The target was phosphate acetyltransferase from Leuconostoc.

Target sequence: MKPITTINDLIALMKQHNAHTATLKFYDMADRYILRMGDWHLDFSDATANQLLDALAEADTENVTITIVNNRRAAKIQAN

Starting antibody Fv, numbered sequentially along each chain: VH: EVQLVQSGAEVKKPGESLNISCKASGYNFTEYYIAWVRQLPGKGLEWMGIILIVFGITRYSPSFQGQVTISADKSISTAYLQWRSLKASDSAVYYCARADDDELPFDLWGRGTLVTVSS VL: QSVLTQPPSVSGAPGQRVTISCAGSSSLNLDSNDVYWYQQLPGTAPKLLIYGNDKRPSGVPDRFSGSKSGTSASLAITGLQAEDEADYYCQSYDNSLRYIGVFGTGTKVTVL

Here is the predicted structure of the unmutated complex.
Amino acid sequence: MKPITTINDLIALMKQHNAHTATLKFYDMADRYILRMGDWHLDFSDATANQLLDALAEADTENVTITIVNNRRAAKIQAN
Amino acid sequence: EVQLVQSGAEVKKPGESLNISCKASGYNFTEYYIAWVRQLPGKGLEWMGIILIVFGITRYSPSFQGQVTISADKSISTAYLQWRSLKASDSAVYYCARADDDELPFDLWGRGTLVTVSS
Amino acid sequence: QSVLTQPPSVSGAPGQRVTISCAGSSSLNLDSNDVYWYQQLPGTAPKLLIYGNDKRPSGVPDRFSGSKSGTSASLAITGLQAEDEADYYCQSYDNSLRYIGVFGTGTKVTVL
Repeated sequence: MKPITTINDLIALMKQHNAHTATLKFYDMADRYILRMGDWHLDFSDATANQLLDALAEADTENVTITIVNNRRAAKIQAN
Repeated sequence: EVQLVQSGAEVKKPGESLNISCKASGYNFTEYYIAWVRQLPGKGLEWMGIILIVFGITRYSPSFQGQVTISADKSISTAYLQWRSLKASDSAVYYCARADDDELPFDLWGRGTLVTVSS
Repeated sequence: QSVLTQPPSVSGAPGQRVTISCAGSSSLNLDSNDVYWYQQLPGTAPKLLIYGNDKRPSGVPDRFSGSKSGTSASLAITGLQAEDEADYYCQSYDNSLRYIGVFGTGTKVTVL
């Protein structure tokens, strides 16, 4: 699977899965980032997750609503 | 209606196996952790271990590593605490608790399962 | 050997303020870890009182407050009432052990 590193990559993935909401979060006890959309999930490396989180923090788009929490260790993305 | 319902009290003998359960209802089970907490008679709370439900990943306190097994069945929203061979010193109340996945507080608790192990 | 130490008991008259300390051992540094507080009334399951060091969930009276300074945390109960007579536990996670949880030793609050 192509790495999901940009907001456009994420939006395309959400559309593929017909998902209204996606959550990227570091799970301390799993020691990894995980992207979730309903029952579907994808493990992220720290590098890929940080790259996507940086892109989400700088995003200027009306296509989704982005909420970043936990000192950039989590993001919630909702389709508009 | 958001609750954790634990299995009933158990009276067992040393050497017997045991599996106690914690059934979640009213919320999305896979979005949270379930922890198990022991309370010996007249004593404080002891953190035993935790399971991240979505992946089945477990972590145990060093005191409980190898002593019990924590597991879950996502299809019936149920977590388990299991012993292969009970000891009299396992007599206690066992609580399950939901941990919030953002800040990890135990914001929802079962009522406890009393386990009595005696000959 | 991660330990959270609390006084075994504290007491106060109705309307008074009591505080409960929670101190991490040298192997568990509360400076970088959130502290949680739970109330256990006699014969009942624990209930969350404080999370994230100082935040109250909905339904917890504002006479309960938490704080953290350095390697020590504190729960304060102001306007002490008879119904506050219970056991109180702090709790934190040891990040160096991949978030292994630790409860404090527990404090019995007695209302005189």

Nothing was tested at the bench, and all structures and effects on binding are a model's predictions.

## Step 1: VH 33 and VL 101

VH Tyr33, which lay against the target's Met29, was changed to Phe, and VL Gly101, which had no lasting contact, to Asn. Predicted affinity was essentially level, and the starting design remained the reference. The variant could not be placed reliably on the target, so its contacts were unknown.

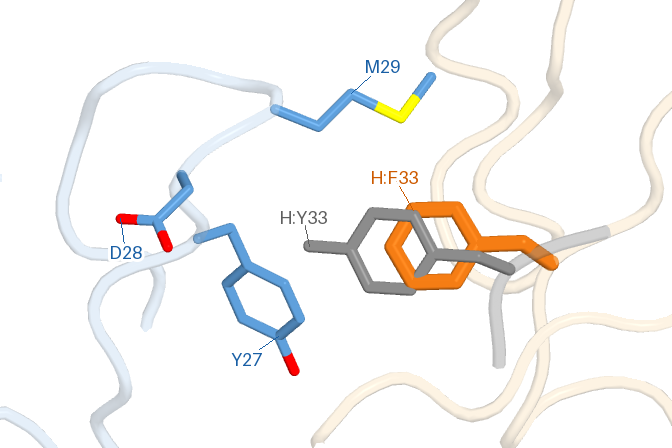
VH Tyr33 to Phe is shown with target Tyr27, Asp28 and Met29, with the old side chain gray, the new one orange and the target's residues blue. These views use one predicted model apiece and draw its polar contacts as dashes; the text counts only contacts that most of the models share.

## Step 2: VH 54

In CDR-H2, VH Val54 only grazed the target's Arg36 and was mutated to Ala. The variant was predicted to associate more readily and became the reference. Alanine made the same marginal contact, which left the gain unexplained.

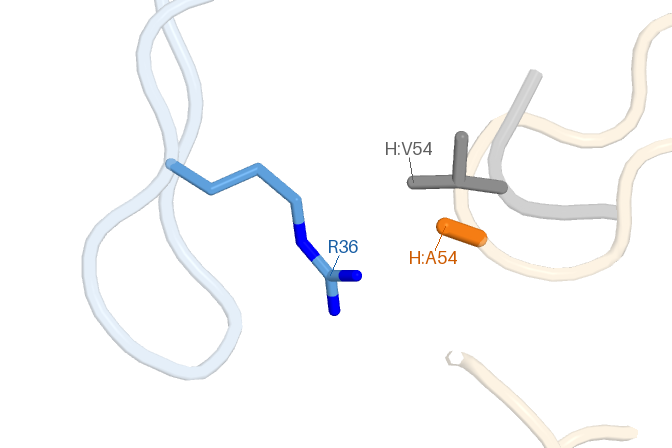
VH Val54 to Ala is shown beside target Arg36.

## Step 3: VH 54, 99 and 101

Three mutations came together: VH Ala54 to Ile, at the fringe of target Arg36; VH Ala99 to Tyr, where there had been no steady contact; and VH Asp101 to Asn, at a salt bridge with target Lys25. Relative to the reference, the modelled variant probably bound better, and all three were kept.

VH Ile54 still only brushed Arg36, but CDR-H3 engaged much more of the target. VH Tyr99 hydrogen-bonded to Asp28 and rested on Asp28 and Met29. VH Asn101 lay against Lys25 and Asp28 and bonded to the backbone of Phe26 and Asp28. VH Tyr33 also gained backbone bonds and packing against Tyr27. This network plausibly outweighed the lost salt bridge, though no single mutation could be credited.

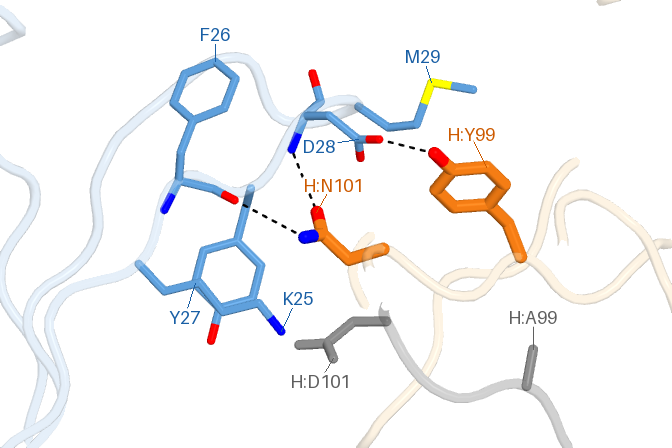
VH Asp101 to Asn and VH Ala99 to Tyr are shown with target Lys25 through Met29.

## Step 4: VH 55, VH 99 and VL 99

VH Phe55, lying on target Tyr27, Ile34, Arg36 and His41, was changed to Tyr. VH Tyr99, hydrogen-bonded to Asp28, became Phe. VL Tyr99, which touched Phe26 and Asp28 and bonded to Arg73, became Val. Predicted affinity fell sharply, and the reference stood. No dependable pose emerged. Removing hydrogen-bonding hydroxyls may have been costly, but the three effects could not be separated.

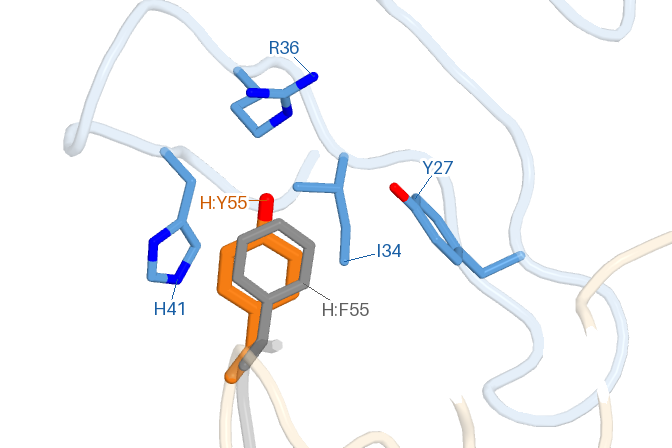
VH Phe55 to Tyr is shown with target Tyr27, Ile34, Arg36 and His41.

## Step 5: VH 55 and VL 101

VH Phe55, still on the same target patch, was mutated to Leu, and the non-contacting VL Gly101 to Asn. The variant was computed to associate more readily and replaced the reference.

VH Leu55 settled against the target's Arg32, Ile34 and Asp43, while VL Asn101 just reached Met29. VH Thr30 gained a hydrogen bond to Arg36, although VL Arg98 lost a salt bridge with Asp46. A smaller, branched hydrophobe may have suited this strand surface better than a ring, but it was not tested alone.

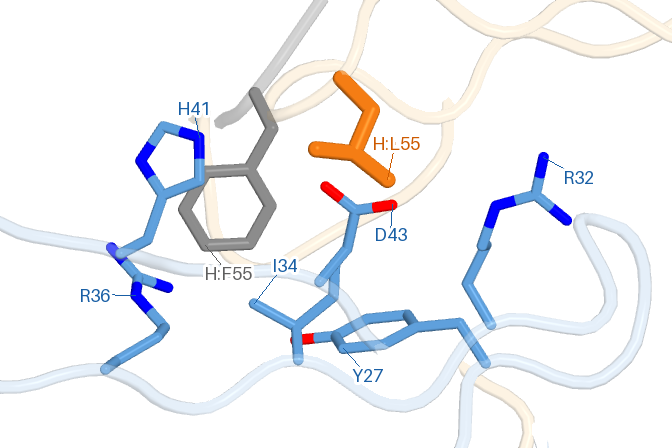
VH Phe55 to Leu is shown with target Tyr27, Arg32, Ile34, Arg36, His41 and Asp43.

## Step 6: VH 101

VH Asn101, whose hydrogen bonds reached the backbone of target Phe26 and Asp28, was changed to Val. The predictions indicated far weaker binding than for the reference, and the mutation was dropped.

Valine lay against Tyr27 and Asp28 without those bonds, and the neighboring VH Asp102 lost touch with Asn70. An amide can both donate and accept hydrogen bonds, whereas a valine side chain does neither. It probably covered polar backbone groups without satisfying them.

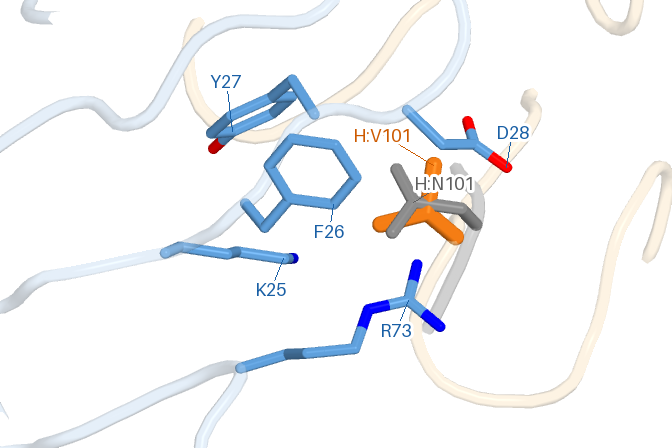
VH Asn101 to Val is shown with target Lys25 through Asp28 and Arg73.

## Step 7: VH 53, VH 57 and VL 97

VH Ile57, which touched target Ala30 and Arg32, was shortened to Val. Two residues without steady contacts also changed, VH Ile53 to Pro and VL Leu97 to Asn. Predicted affinity rose, and this variant became the reference.

VH Val57 retained only Ala30, and the other two stayed clear of the target. VH Arg59 no longer sat close to the like-charged Arg32, and VL Tyr99 gained contact with Asp28. Reduced repulsion, or a CDR-H2 loop stiffened by proline, could have offset small packing losses elsewhere.

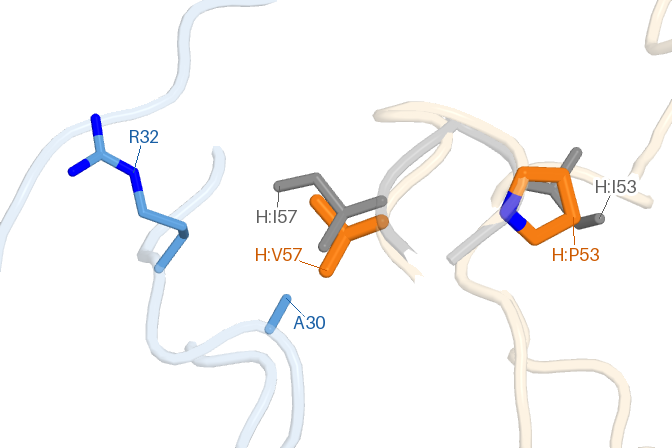
VH Ile57 to Val and VH Ile53 to Pro are shown with target Ala30 and Arg32.

## Step 8: VH 54, 57 and 101

VH Ile54, by now packed against target Ile34, Arg36 and His41, was mutated to Ser. VH Val57, on Ala30, reverted to Ile, and the backbone-binding VH Asn101 became Lys. The variant was predicted to associate far less readily and was set aside.

Its position on the target was too uncertain to assign contacts. Losing the amide would fit step 6, and a positive charge near target Lys25 may have added repulsion, but the other mutations could have contributed.

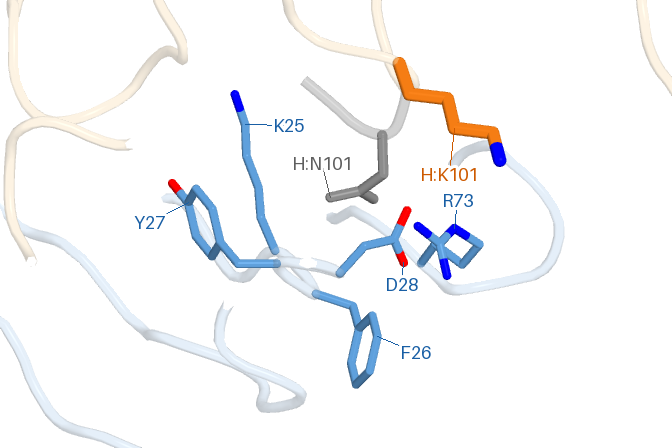
VH Asn101 to Lys is shown with target Lys25 through Asp28 and Arg73.

## Step 9: VH 53 and VL 100

VH Pro53 was changed to Val and VL Ile100 to Thr, neither having had a steady target contact. In the model the variant probably bound worse than the reference, which was retained.

Both new residues also stayed off the target, and the interface even gained some packing, so contacts did not account for the decline. An indirect effect on loop shape was possible.

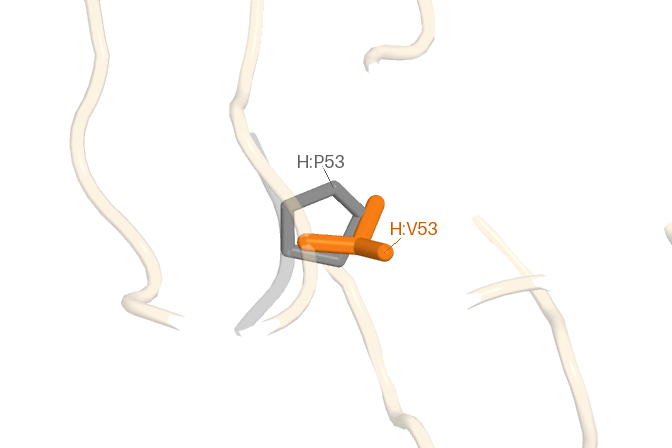
VH Pro53 to Val is shown, with no target residue near enough to be drawn.

## Step 10: VH 30, 52 and 55

VH Thr30, hydrogen-bonded to target Arg36, was mutated to Arg. VH Leu52, on Tyr27, became Gln, and VH Leu55, on Arg32, Ile34 and Asp43, became Thr. Computed affinity dropped steeply, and none was carried forward.

VH Arg30 exchanged the Arg36 bonds for a salt bridge with Asp39. VH Gln52 touched Tyr27 and Ala30, while VH Thr55 reached only Ile34. The new ion pair apparently could not repay the combined loss of hydrogen bonds and hydrophobic cover.

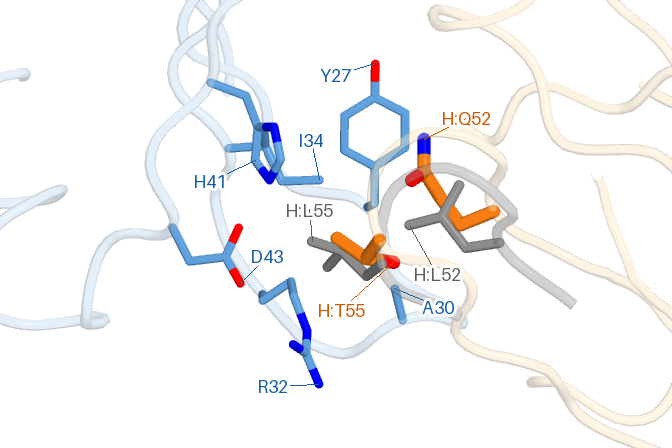
VH Leu55 to Thr and VH Leu52 to Gln are shown with target Tyr27, Ala30, Arg32, Ile34, His41 and Asp43.

## Step 11: VH 33 and 99

VH Tyr33, which bonded to the target backbone from Tyr27 to Ala30 and to the Asp28 side chain, was changed to Phe. VH Tyr99, bonded to Asp28 and resting on Met29, became His. Association was predicted to be less favorable, and the reference was unchanged.

VH Phe33 lay against Tyr27, Met29 and Ala30, and VH His99 against Met29, but neither formed hydrogen bonds. Depriving the Asp28 carboxylate of both hydroxyl partners at once was a plausible cause.

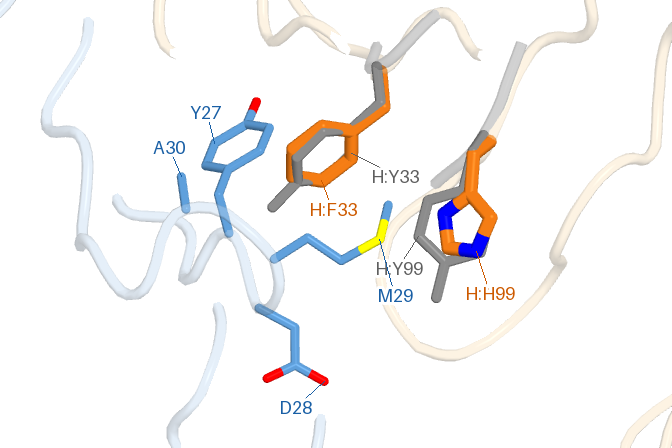
VH Tyr33 to Phe and VH Tyr99 to His are shown with target Tyr27 through Ala30.

## Step 12: VH 100

VH Asp100, salt-bridged to target Lys25, was mutated to Tyr. The prediction put binding about equal to that of the reference, which stayed in place.

The ring lay against Lys25, VH Asn101 lost its backbone bonds, and VH Asp102 came near the like-charged Asp28. Aromatic packing on the lysine may have compensated. The result also suggested that lost bonds alone did not explain the penalty in step 6.

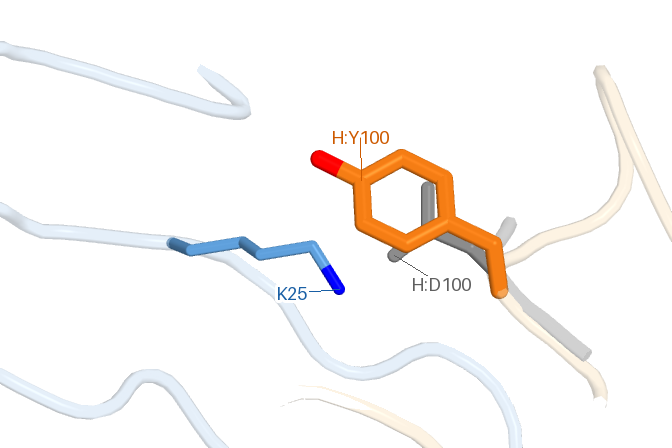
VH Asp100 to Tyr is shown with target Lys25.

## Step 13: VH 33 and VL 93

VH Tyr33, with its hydrogen bonds along target Tyr27 to Ala30, was again changed to Phe. VL Tyr93, then without a steady contact, became Arg. Predicted affinity increased, and the pair entered the reference.

VH Phe33 packed as in step 11, but this time VH Tyr99 kept its bond to Asp28, and VL Arg93 formed a salt bridge with Asp28 while lying against Met29. The VH 33 hydroxyl thus seemed dispensable when the carboxylate had other partners.

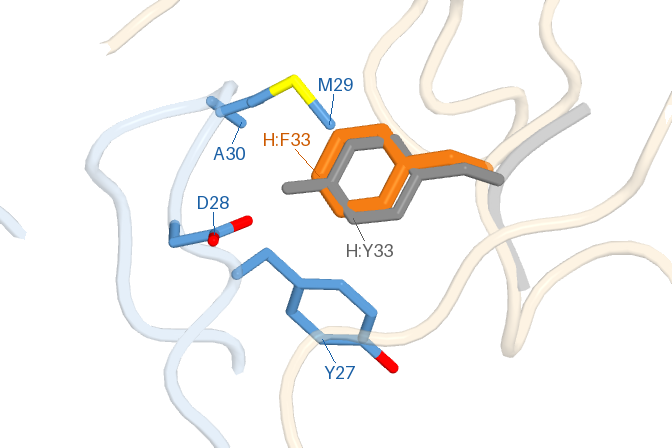
VH Tyr33 to Phe is shown with target Tyr27 through Ala30.

## Step 14: VH 54, 59 and 99

VH Ile54, on target Ile34 and His41, was mutated to Ala. VH Arg59, bonded to the Met29 backbone, became Ile, and VH Tyr99, bonded to Asp28, became His. The variant was expected to associate less readily and was not kept.

VH Ala54 traded its packing for a main-chain bond to His41, while VH Ile59 and VH His99 merely touched Met29. VH Asp102 lost its salt bridge with Lys25. As in step 11, histidine did not reproduce tyrosine's bond to Asp28, one of several possible causes.

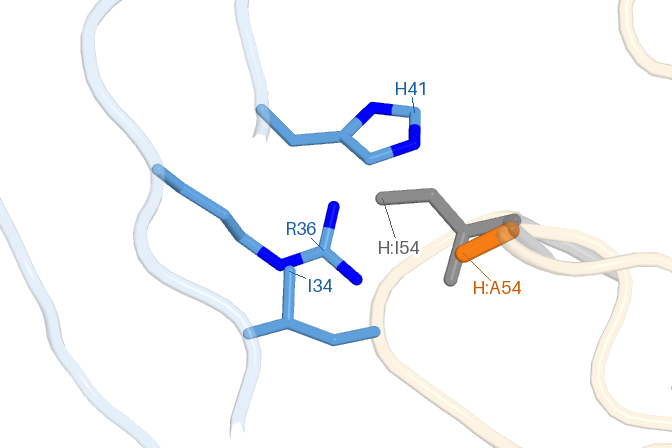
VH Ile54 to Ala is shown with target Ile34, Arg36 and His41.

## Step 15: VH 50 and 55

VH Ile50, against target Met29, was changed to Met, and VH Leu55, against Arg32, Ile34 and Asp43, to Arg. Modelled binding was much poorer than for the reference, and both mutations were discarded.

VH Met50 still touched Met29. VH Arg55 formed a salt bridge with Asp43 but sat close to the positive Arg32, and VH Asp102 lost its contacts with Lys25 and Asn70. On this surface of mixed charge, repulsion may have undone the benefit of the ion pair.

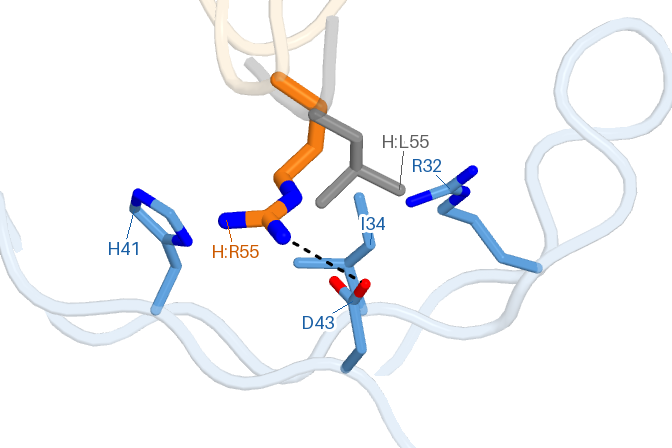
VH Leu55 to Arg is shown with target Arg32, Ile34, His41 and Asp43.

## What the predictions favored

The best design came from step 13. It was predicted to bind far better than the starting Fv, with a confidently modelled interface.

Final sequence: VH: EVQLVQSGAEVKKPGESLNISCKASGYNFTEYFIAWVRQLPGKGLEWMGIILPILGVTRYSPSFQGQVTISADKSISTAYLQWRSLKASDSAVYYCARYDNDELPFDLWGRGTLVTVSS VL: QSVLTQPPSVSGAPGQRVTISCAGSSSLNLDSNDVYWYQQLPGTAPKLLIYGNDKRPSGVPDRFSGSKSGTSASLAITGLQAEDEADYYCQSRDNSNRYINVFGTGTKVTVL

It carried Phe33, Pro53, Ile54, Leu55, Val57, Tyr99 and Asn101 in VH, and Arg93, Asn97 and Asn101 in VL.

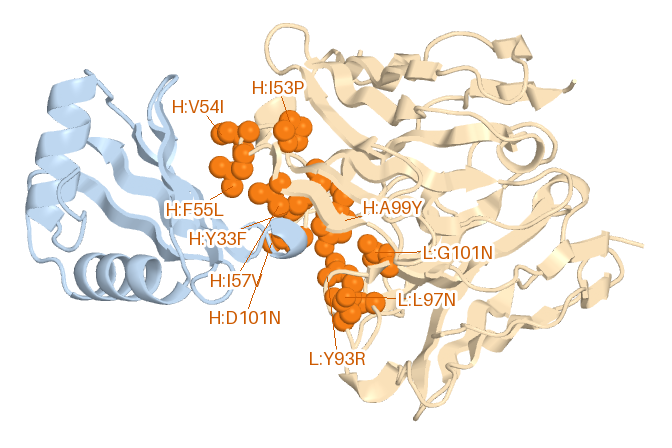
The final complex is shown with the target pale blue, the binder pale orange and side chains that differ from the start as orange spheres.

The interface centered on the target's Lys25 to Asp31. The predictions favored nonpolar cover for Tyr27, Met29 and Ala30, supplied by VH Phe33, Ile50, Leu52 and Val57. They also favored hydrogen-bond donors and positive charge for Asp28, from VH Tyr99 and VL Arg93. The clearest single-residue preference was for Asn over Val at VH 101, facing the target backbone.

Around this core, aliphatic VH Ile54 and Leu55 covered the target's Ile34 patch, and VH Thr30 bonded to Arg36. VH Asp100 and Asp102 paired with Lys25, although VH 100 also tolerated Tyr, and VL Arg98 paired with Asp31.

The predictions argued against a hydrophobe at VH 101 and, less firmly because those mutations came in groups, against lysine there, polar or charged residues at VH 55, and leaving the target's Asp28 short of hydrogen-bond partners.